Researcher: The target is a YwqK family antitoxin from a Sphingobacteriaceae toxin-antitoxin system.

Target sequence: MRTLYLSFILLCVCAKANAQSYYKELTTDRVTINKPDEIITAYTKPAKGEVTAEPEREYVWYSAGRIHNTQGGYSGKLLNGGYSSQYPGKNLKEQGEYSNGLKNGEWRSWYQNGKLKEISIWCNGVKHGRFSEFDENGNLLKSGSYRNGLLHGDVASFNGKDSSTVAYYKNGKPAVKKKLNISAKKMVPGFLKKKQKAKKEGEPDNKN

Starting minibinder: MSKELRKHIERLAEIAREYNGKFTLDEKGGEYIFTVYKNNQKYVFVLSDEDSEEYLKNAERKVEEIVKS

Computed backbone of the complex, before any changes:
């Protein structure tokens, strides 16, 4: 009875300690890099040998006061966790997360005036998902999607007040959509109309 | 390394020593990398002969804030 109870307590303590130790090993070191044109805050994981590098991927890693970007490998501590950088005036320049040296999730960048420049989605170090680009005045310039690092689907470019143009991409290359006997407007009429009516109210802003 | 940069780096080291702060100094590719260690964190300052006096003085102030904290 007492021996089983001690084993149970040891198991619970070991499980908690392992989870805390595992988390600490993944996000142990915070580094702040002060440069005249940029201040970077990043997190690194402690062990080099835990990640097998993929030959086609660009890994981001820290060594001796510098951040490196190399294809197919790394020789320092992989970035893992939050990442941010600032212009000299303390406005955010870029923000997102790294997972084992690869960009992952939503990434944002800003102009020096504090206005949003780009939002994009990353998976395993390549763009994968929706993106939007803005000018220095906060106007939408471009919106579309990436798939496995390549432009995919419709990409809209906005040319001021008057018009937008749409180019179709397949595997990162401009392509001609197969002509449809069915109106694409009927396929997305309500959603597109709601998007256009709501775009001023629902547009991304500088939230830092 | 210029005389001006050497003076600032020596001041950074003096500030760190005064407060028993741990630091390293490395040189790579014409850049001087001053690292201060505090509370299991690394505070890196990239310095060069081309840096402004204002930037270098600000680095001294930041190092002092770190080691005093």
């Amino acid at each position: 009875m007492r021996t089983l109870y001690l084993s149970f307590i040891l198991l619970c303590v070991c499980a908690k300690a392992n989870a805390q130790s595992y988390y600490k090993e993944l996000t142990t070191d915070r580094v702040t890099i002060n440069k005249p044109d940029e201040i970077i805050t990043a997190y690194t994981k402690p062990a080099k040998g835990e990640v097998t590098a993929e030959p086609e991927r660009e890994y981001v890693w820290y060594s001796a006061g510098r951040i490196h970007n190399t294809q197919g490998g790394y020789s320092g501590k992989l970035l893992n966790g939050g990442y941010s950088s600032q212009y000299p005036g303390k406005n955010l320049k870029e923000q997102g997360e790294y997972s084992n040296g690869l960009k992952n999730g939503e990434w944002r960048s800003w102009y020096q005036n504090g206005k949003l420049k780009e939002i994009s989605i990353w998976c395993n170090g390549v763009k994968h998902g929706r993106f939007s680009e803005f000018d220095e005045n906060g106007n939408l310039l471009k919106s579309g999607s990436y798939r496995n690092g390549l432009l995919h689907g419709d990409v809209a470019s906005f040319n001021g007040k008057d018009s937008s143009t749409v180019a179709y991409y397949k595997n990162g290359k401009p392509a001609v959509k197969k002509k449809l006997n069915i109106s694409a407007k009927k396929m997305v009429p309500g959603f597109l109309k709601k998007k256009q009516k709501a775009k001023k109210e629902g547009e991304p802003d500088n939230k830092n | 390394m210029s005389k001006e940069l050497r003076k600032h780096i020596e001041r950074l080291a003096e500030i760190a020593r005064e407060y028993n702060g741990k630091f390293t100094l490395d040189e790579k590719g014409g850049e001087y990398i001053f690292t201060v260690y505090k509370n299991n964190q690394k505070y890196v300052f990239v310095l060069s002969d081309e840096d402004s006096e204002e930037y270098l003085k600000n680095a001294e102030r930041k190092v002092e804030e770190i080691v005093k904290s």

Modeller: All structures and changes in binding here are computational predictions, unconfirmed by measurement.

Researcher: What do F45M and V46I do in the first trial?

Modeller: The design ranks about the same, so the start remains the baseline. The pose is different, though. In the binder's third strand, Phe45 originally rests on target Asn34, while Val46 pairs backbones with Asn34 and touches target Lys35. Ile46 instead meets target Ile121, Cys123 and His128, and Met45 grazes Cys123.

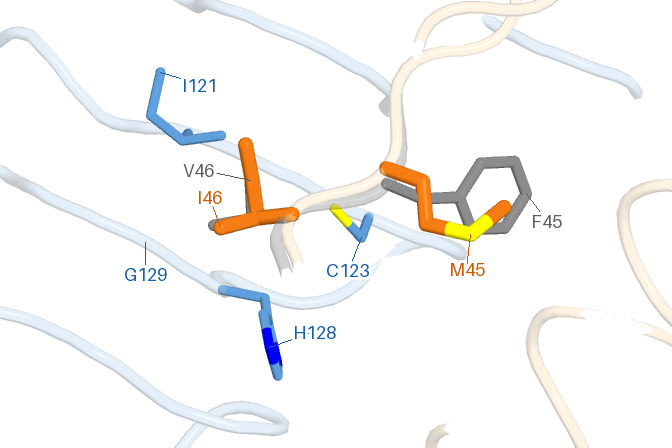
F45M and V46I near target Ile121, Cys123 and His128, with the old binder laid onto the new pose; old side chains are gray, new ones orange and target residues blue. Dashes in these pictures mark polar contacts in a single prediction; the text follows the consensus of the predictions, so the two can differ.

Researcher: And E31D, I33M and N40T?

Modeller: They rank worse and give no reliable pose. In the baseline's second strand, Glu31 forms a salt bridge with target Arg66 and Ile33 lies against it, while loop residue Asn40 has no steady partner. Disturbing the Arg66 contacts is a plausible cause.

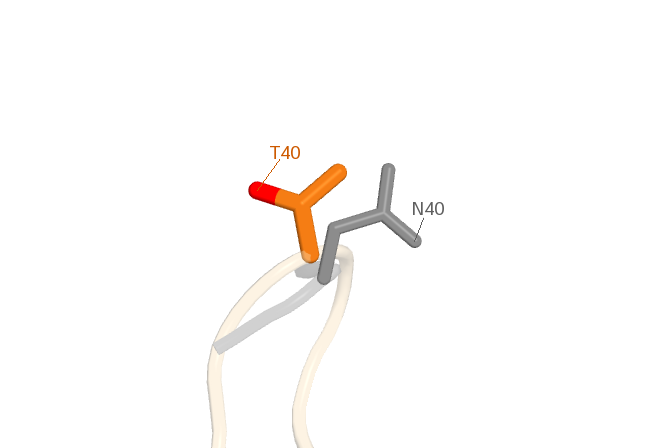
N40T laid onto the earlier pose, with no target residue close enough to draw.

Researcher: What about K42S with Y55M?

Modeller: Binding is predicted to be worse, with the binder's placement uncertain. Binder Lys42 pairs backbones with target Arg30 and Thr32 and touches Val31. Tyr55, in the second helix, hydrogen-bonds to the target's Asn34 backbone and covers Lys35 and Pro36. Serine offers less surface and methionine has no hydroxyl, so either could matter.

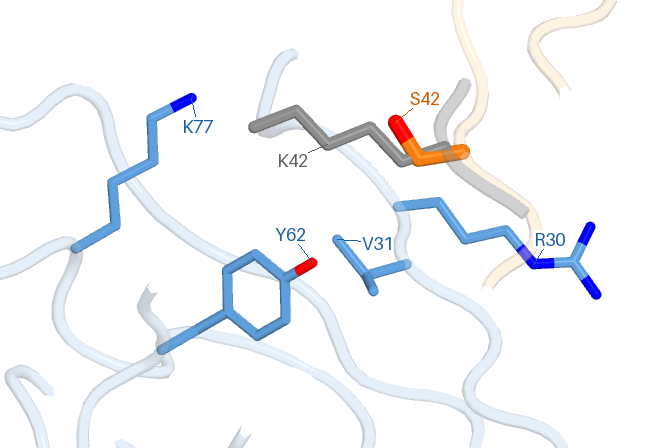
K42S beside target Arg30, Val31, Tyr62 and Lys77.

Researcher: How does K62Q fare alone?

Modeller: The ranking hardly moves, and the baseline stays. Lys62, in the binder's second helix, hydrogen-bonds to target Asn34, whereas glutamine only brushes it. That bond appears dispensable.

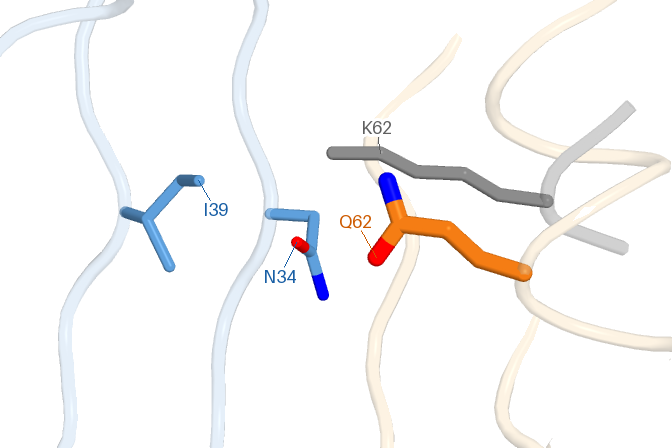
K62Q beside target Asn34 and Ile39.

Researcher: Next, Y43W, F45A and V46R?

Modeller: These are predicted to destabilize the complex, and no dependable pose emerges. Binder Tyr43 only skims target Thr32. Alanine removes the ring that meets target Asn34, and Arg46 would put a positive charge near target Lys35, but their effects cannot be separated.

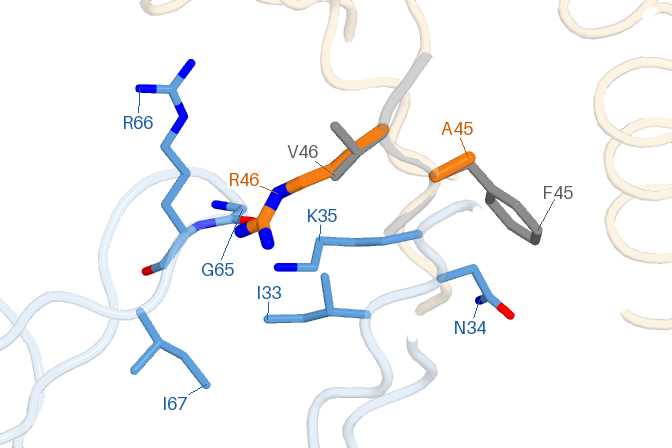
V46R and F45A laid onto the earlier pose, near target Ile33, Asn34 and Lys35.

Researcher: What happens with N40F, Y43R and K62R?

Modeller: The variant ranks worse, without a trustworthy pose. Of the replaced residues, only Lys62 has a clear contact, its seemingly dispensable bond to target Asn34. The old contacts explain little here.

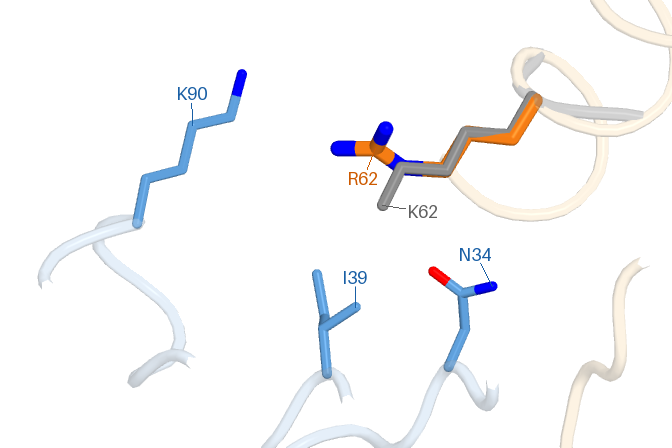
K62R laid onto the earlier pose, near target Asn34, Ile39 and Lys90.

Researcher: And I33K with V46R?

Modeller: Predicted binding is worse, and the pose is unresolved. Both mutations replace branched hydrophobic side chains with positive ones, at positions touching target Arg66 and Lys35 respectively. Charge repulsion is a reasonable guess.

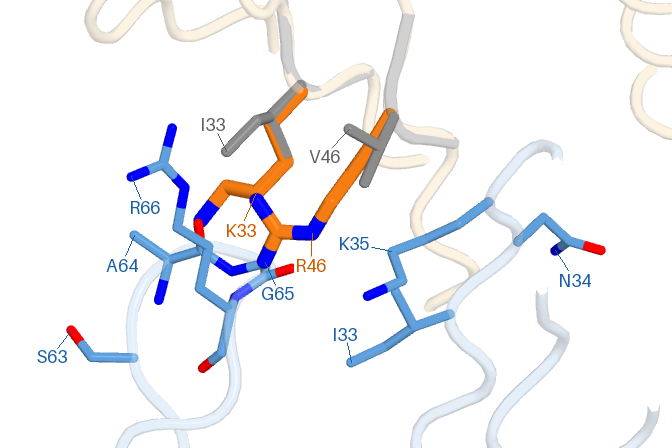
V46R and I33K laid onto the earlier pose, near target Lys35 and Arg66.

Researcher: What do Y43F, V44L and Y55F give?

Modeller: A worse ranking and no convincing pose, so the start is still the baseline. Binder Val44 pairs backbones with target Thr32 and Asn34 and fits against Ile33 and Gly65. Leucine may suit that strand position less well, and Phe55 lacks a hydroxyl to offer the target's Asn34 backbone.

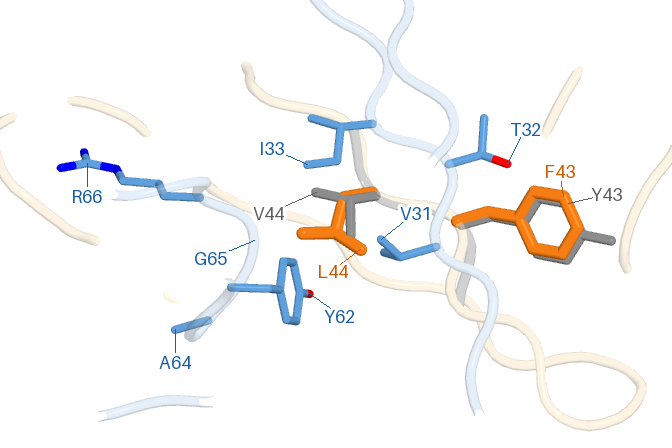
V44L and Y43F laid onto the earlier pose, near target Thr32, Ile33 and Gly65.

Researcher: What about Q41D?

Modeller: It ranks far better and becomes the baseline. Gln41, in the third strand, hydrogen-bonds to target Arg30 and lies against it. Aspartate keeps that packing and forms a salt bridge, and the complementary charge probably drives the gain. Binder Tyr43 also gains a hydrogen bond to Arg30, and binder Lys42 now reaches target Tyr62.

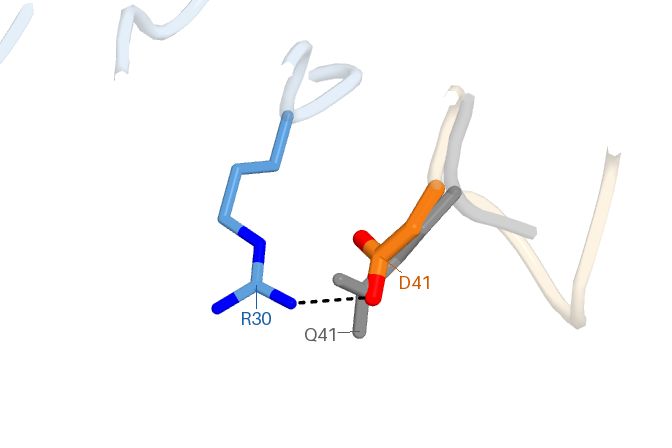
Q41D beside target Arg30.

Researcher: Then N40H, D41N and Y55K?

Modeller: Binding is predicted to be far worse, with no credible pose. Asparagine resembles Asp41 in shape but cannot form its salt bridge to target Arg30. Lys55 also trades a ring for a positive charge near target Lys35. Binder Asn40 only grazes the target, leaving those two as the likelier causes.

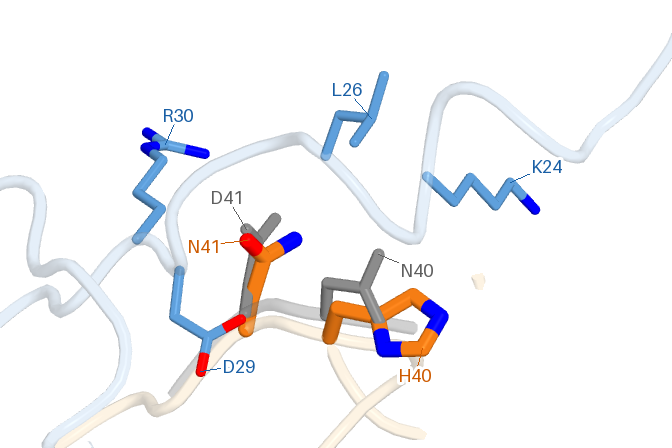
N40H and D41N near target Asp29 and Arg30.

Researcher: How do K42F, Y43A and Y55R compare?

Modeller: They rank far worse. Phe42 keeps the backbone pairing but loses target Tyr62, Ala43 loses the hydrogen bond to target Arg30, and binder Asp41 stops packing against that arginine. Arg55 still contacts target Asn34, Lys35 and Pro36, so the damage may centre on Arg30.

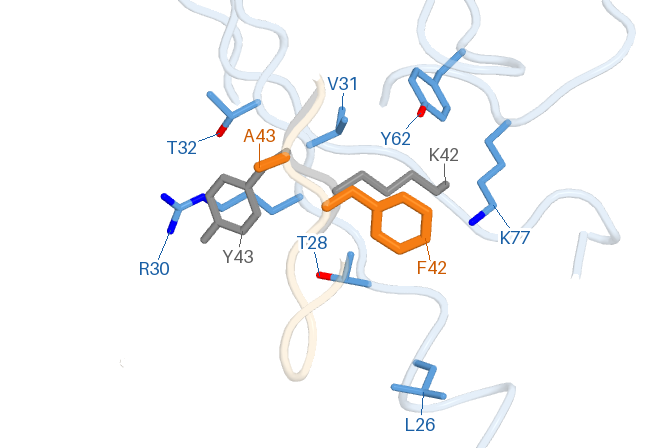
K42F and Y43A near target Arg30, Thr32 and Tyr62, with the old binder laid onto the new pose.

Researcher: What does E31D do by itself?

Modeller: It is predicted to destabilize the complex substantially. Binder Glu31's salt bridge to target Arg66 dwindles to a faint touch, and the pose shifts. Aspartate has the same charge but is one carbon shorter, suggesting that reach matters.

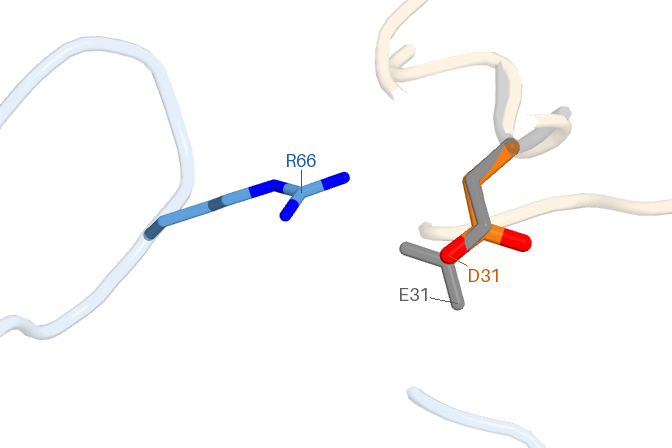
E31D beside target Arg66, with the old binder laid onto the new pose.

Researcher: And E31R, V44A and K62Y?

Modeller: That trial ranks worse. Arg31 puts like charge beside target Arg66, the pose shifts, and binder Lys28 loses its backbone hydrogen bond there. Ala44 keeps its strand pairing but loses target Gly65, and the binder's new Tyr62 only skims Asn34. Binder Ile33 gains packing on target Ala64 and Arg66, which might help explain why the drop is smaller than with E31D.

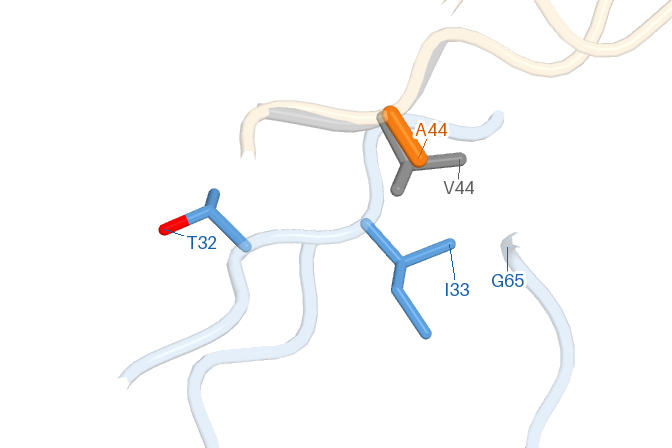
V44A near target Thr32, Ile33 and Gly65, with the old binder laid onto the new pose.

Researcher: What about H8Y?

Modeller: It is predicted to bind worse. Neither side chain at this position in the binder's first helix touches the target steadily, so contacts do not explain it.

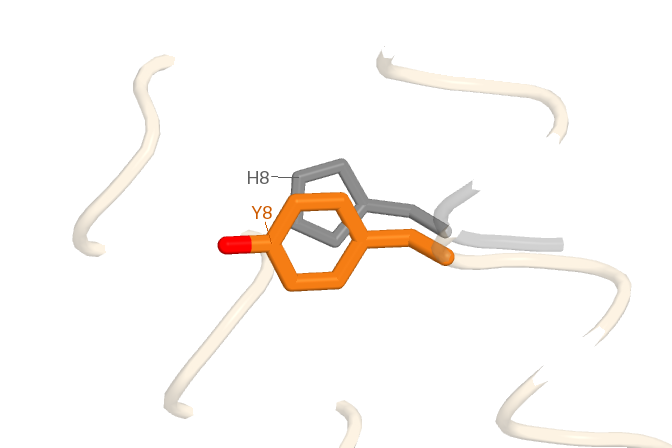
H8Y, with no target residue close enough to draw.

Researcher: And N40R with D41Y?

Modeller: The pair ranks worse, leaving the Q41D design as the baseline. Tyr41 lies against target Arg30 without a salt bridge, Arg40 only brushes it, and binder Lys42 loses target Tyr62. Packing alone seems a poor substitute for the negative charge.

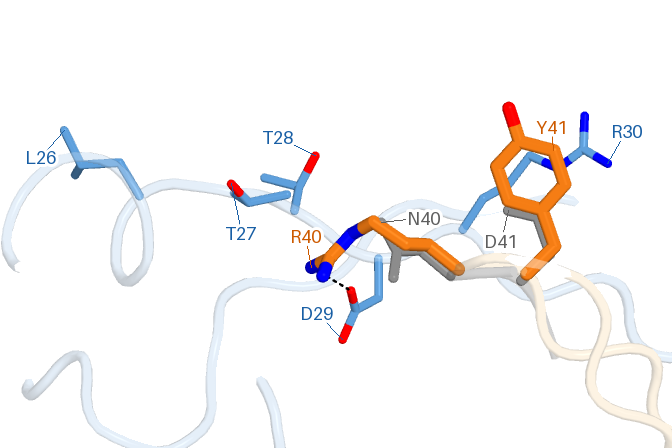
N40R and D41Y near target Thr28, Asp29 and Arg30.

Researcher: What comes of Y43W with V46I?

Modeller: Predicted binding is far better, and both join the baseline. Trp43 gives up tyrosine's hydrogen bond to target Arg30 and lays its larger ring on Thr32. Ile46 retains valine's pairing with target Asn34 and contact with Lys35. Added nonpolar surface may help, though neither mutation is isolated. Both appear in earlier trials without a gain, so context seems important.

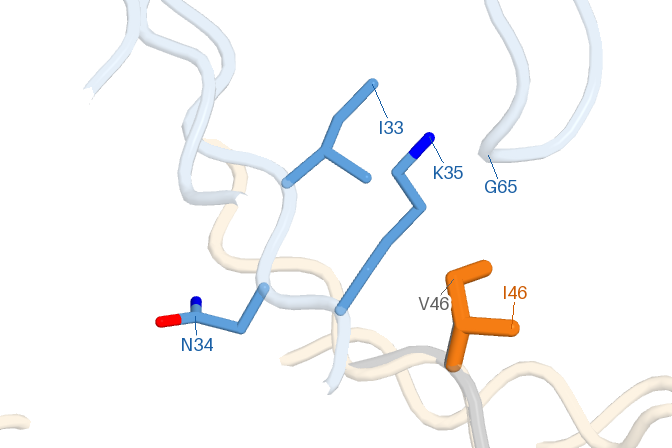
V46I near target Ile33, Asn34, Lys35 and Gly65.

Researcher: How about K28V and T35I?

Modeller: The ranking is essentially unchanged, so neither is kept. In the first strand, Val28 preserves lysine's packing and backbone hydrogen bond with target Arg66, which suggests the charge is unnecessary. In the second, Thr35 has no steady contact, and isoleucine only grazes target Tyr62, Ala64 and Gly65.

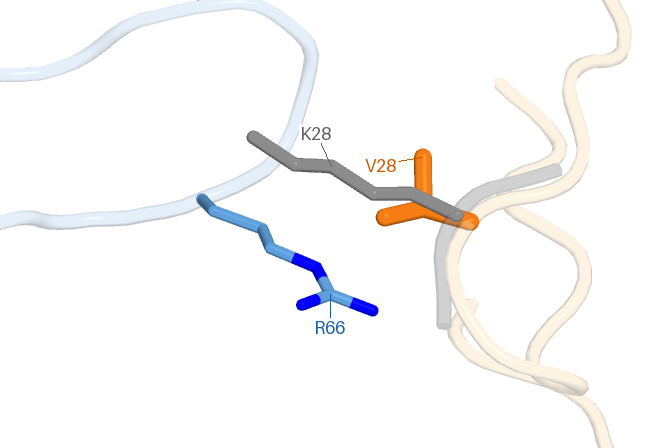
K28V beside target Arg66.

Researcher: And T35I, N40R and K42R?

Modeller: Together they are predicted to stabilize the complex, and all are kept. Where Asn40 makes only glancing contact, Arg40 forms a salt bridge with target Asp29, hydrogen-bonds to the Thr28 backbone and pairs backbones with Arg30. Arg42 retains lysine's contacts, including a salt bridge to Asp29 already present in this baseline. Ile35 again touches lightly, and binder Ile33 regains packing on target Arg66. Arg40 is the likeliest contributor, though it is not isolated and makes none of these bonds alongside D41Y.

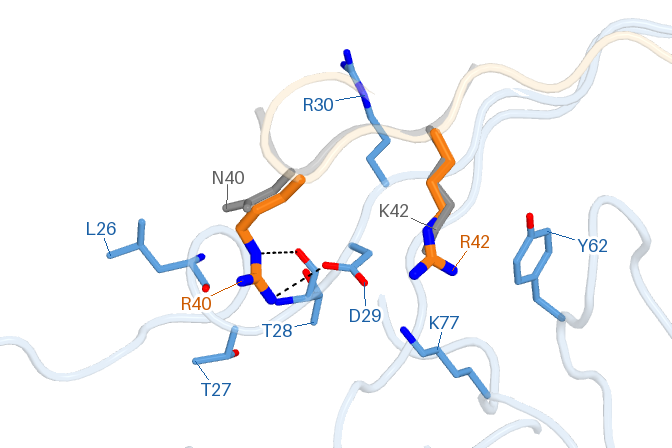
K42R and N40R near target Thr28, Asp29, Arg30, Tyr62 and Lys77.

Researcher: Which design is best overall?

Modeller: This last one, carrying T35I, N40R, Q41D, K42R, Y43W and V46I. It ranks far better than the start and has a confidently predicted interface.

Final sequence: MSKELRKHIERLAEIAREYNGKFTLDEKGGEYIFIVYKNRDRWVFILSDEDSEEYLKNAERKVEEIVKS

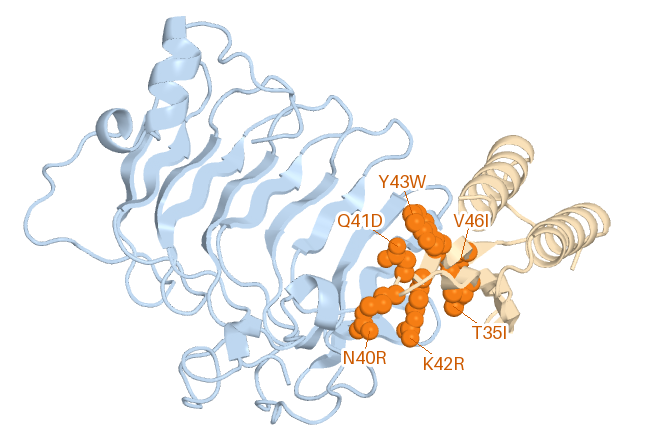
The final complex, with the target pale blue, the binder pale orange and side chains that differ from the start as orange spheres.

Researcher: What does this target want from a binder?

Modeller: The predictions favor a strand that pairs with the target's backbone from Arg30 to Asn34, supported by matching charges. Single mutations give the clearest evidence: aspartate at binder position 41 for target Arg30, and glutamate's reach at 31 for target Arg66.

Combined mutations support arginines at 40 and 42 facing target Asp29, tryptophan at 43 over Thr32, and isoleucine at 46 against Lys35. The best design also retains Ile33, Val44, Phe45 and Tyr55 for packing, while binder positions 28 and 62 appear more tolerant.

The predictions disfavor shortening Glu31, neutralizing Asp41 and replacing His8 with tyrosine. Less certainly, they argue against positive side chains at 31, 33, 46 and 55, next to the target's Arg66 and Lys35.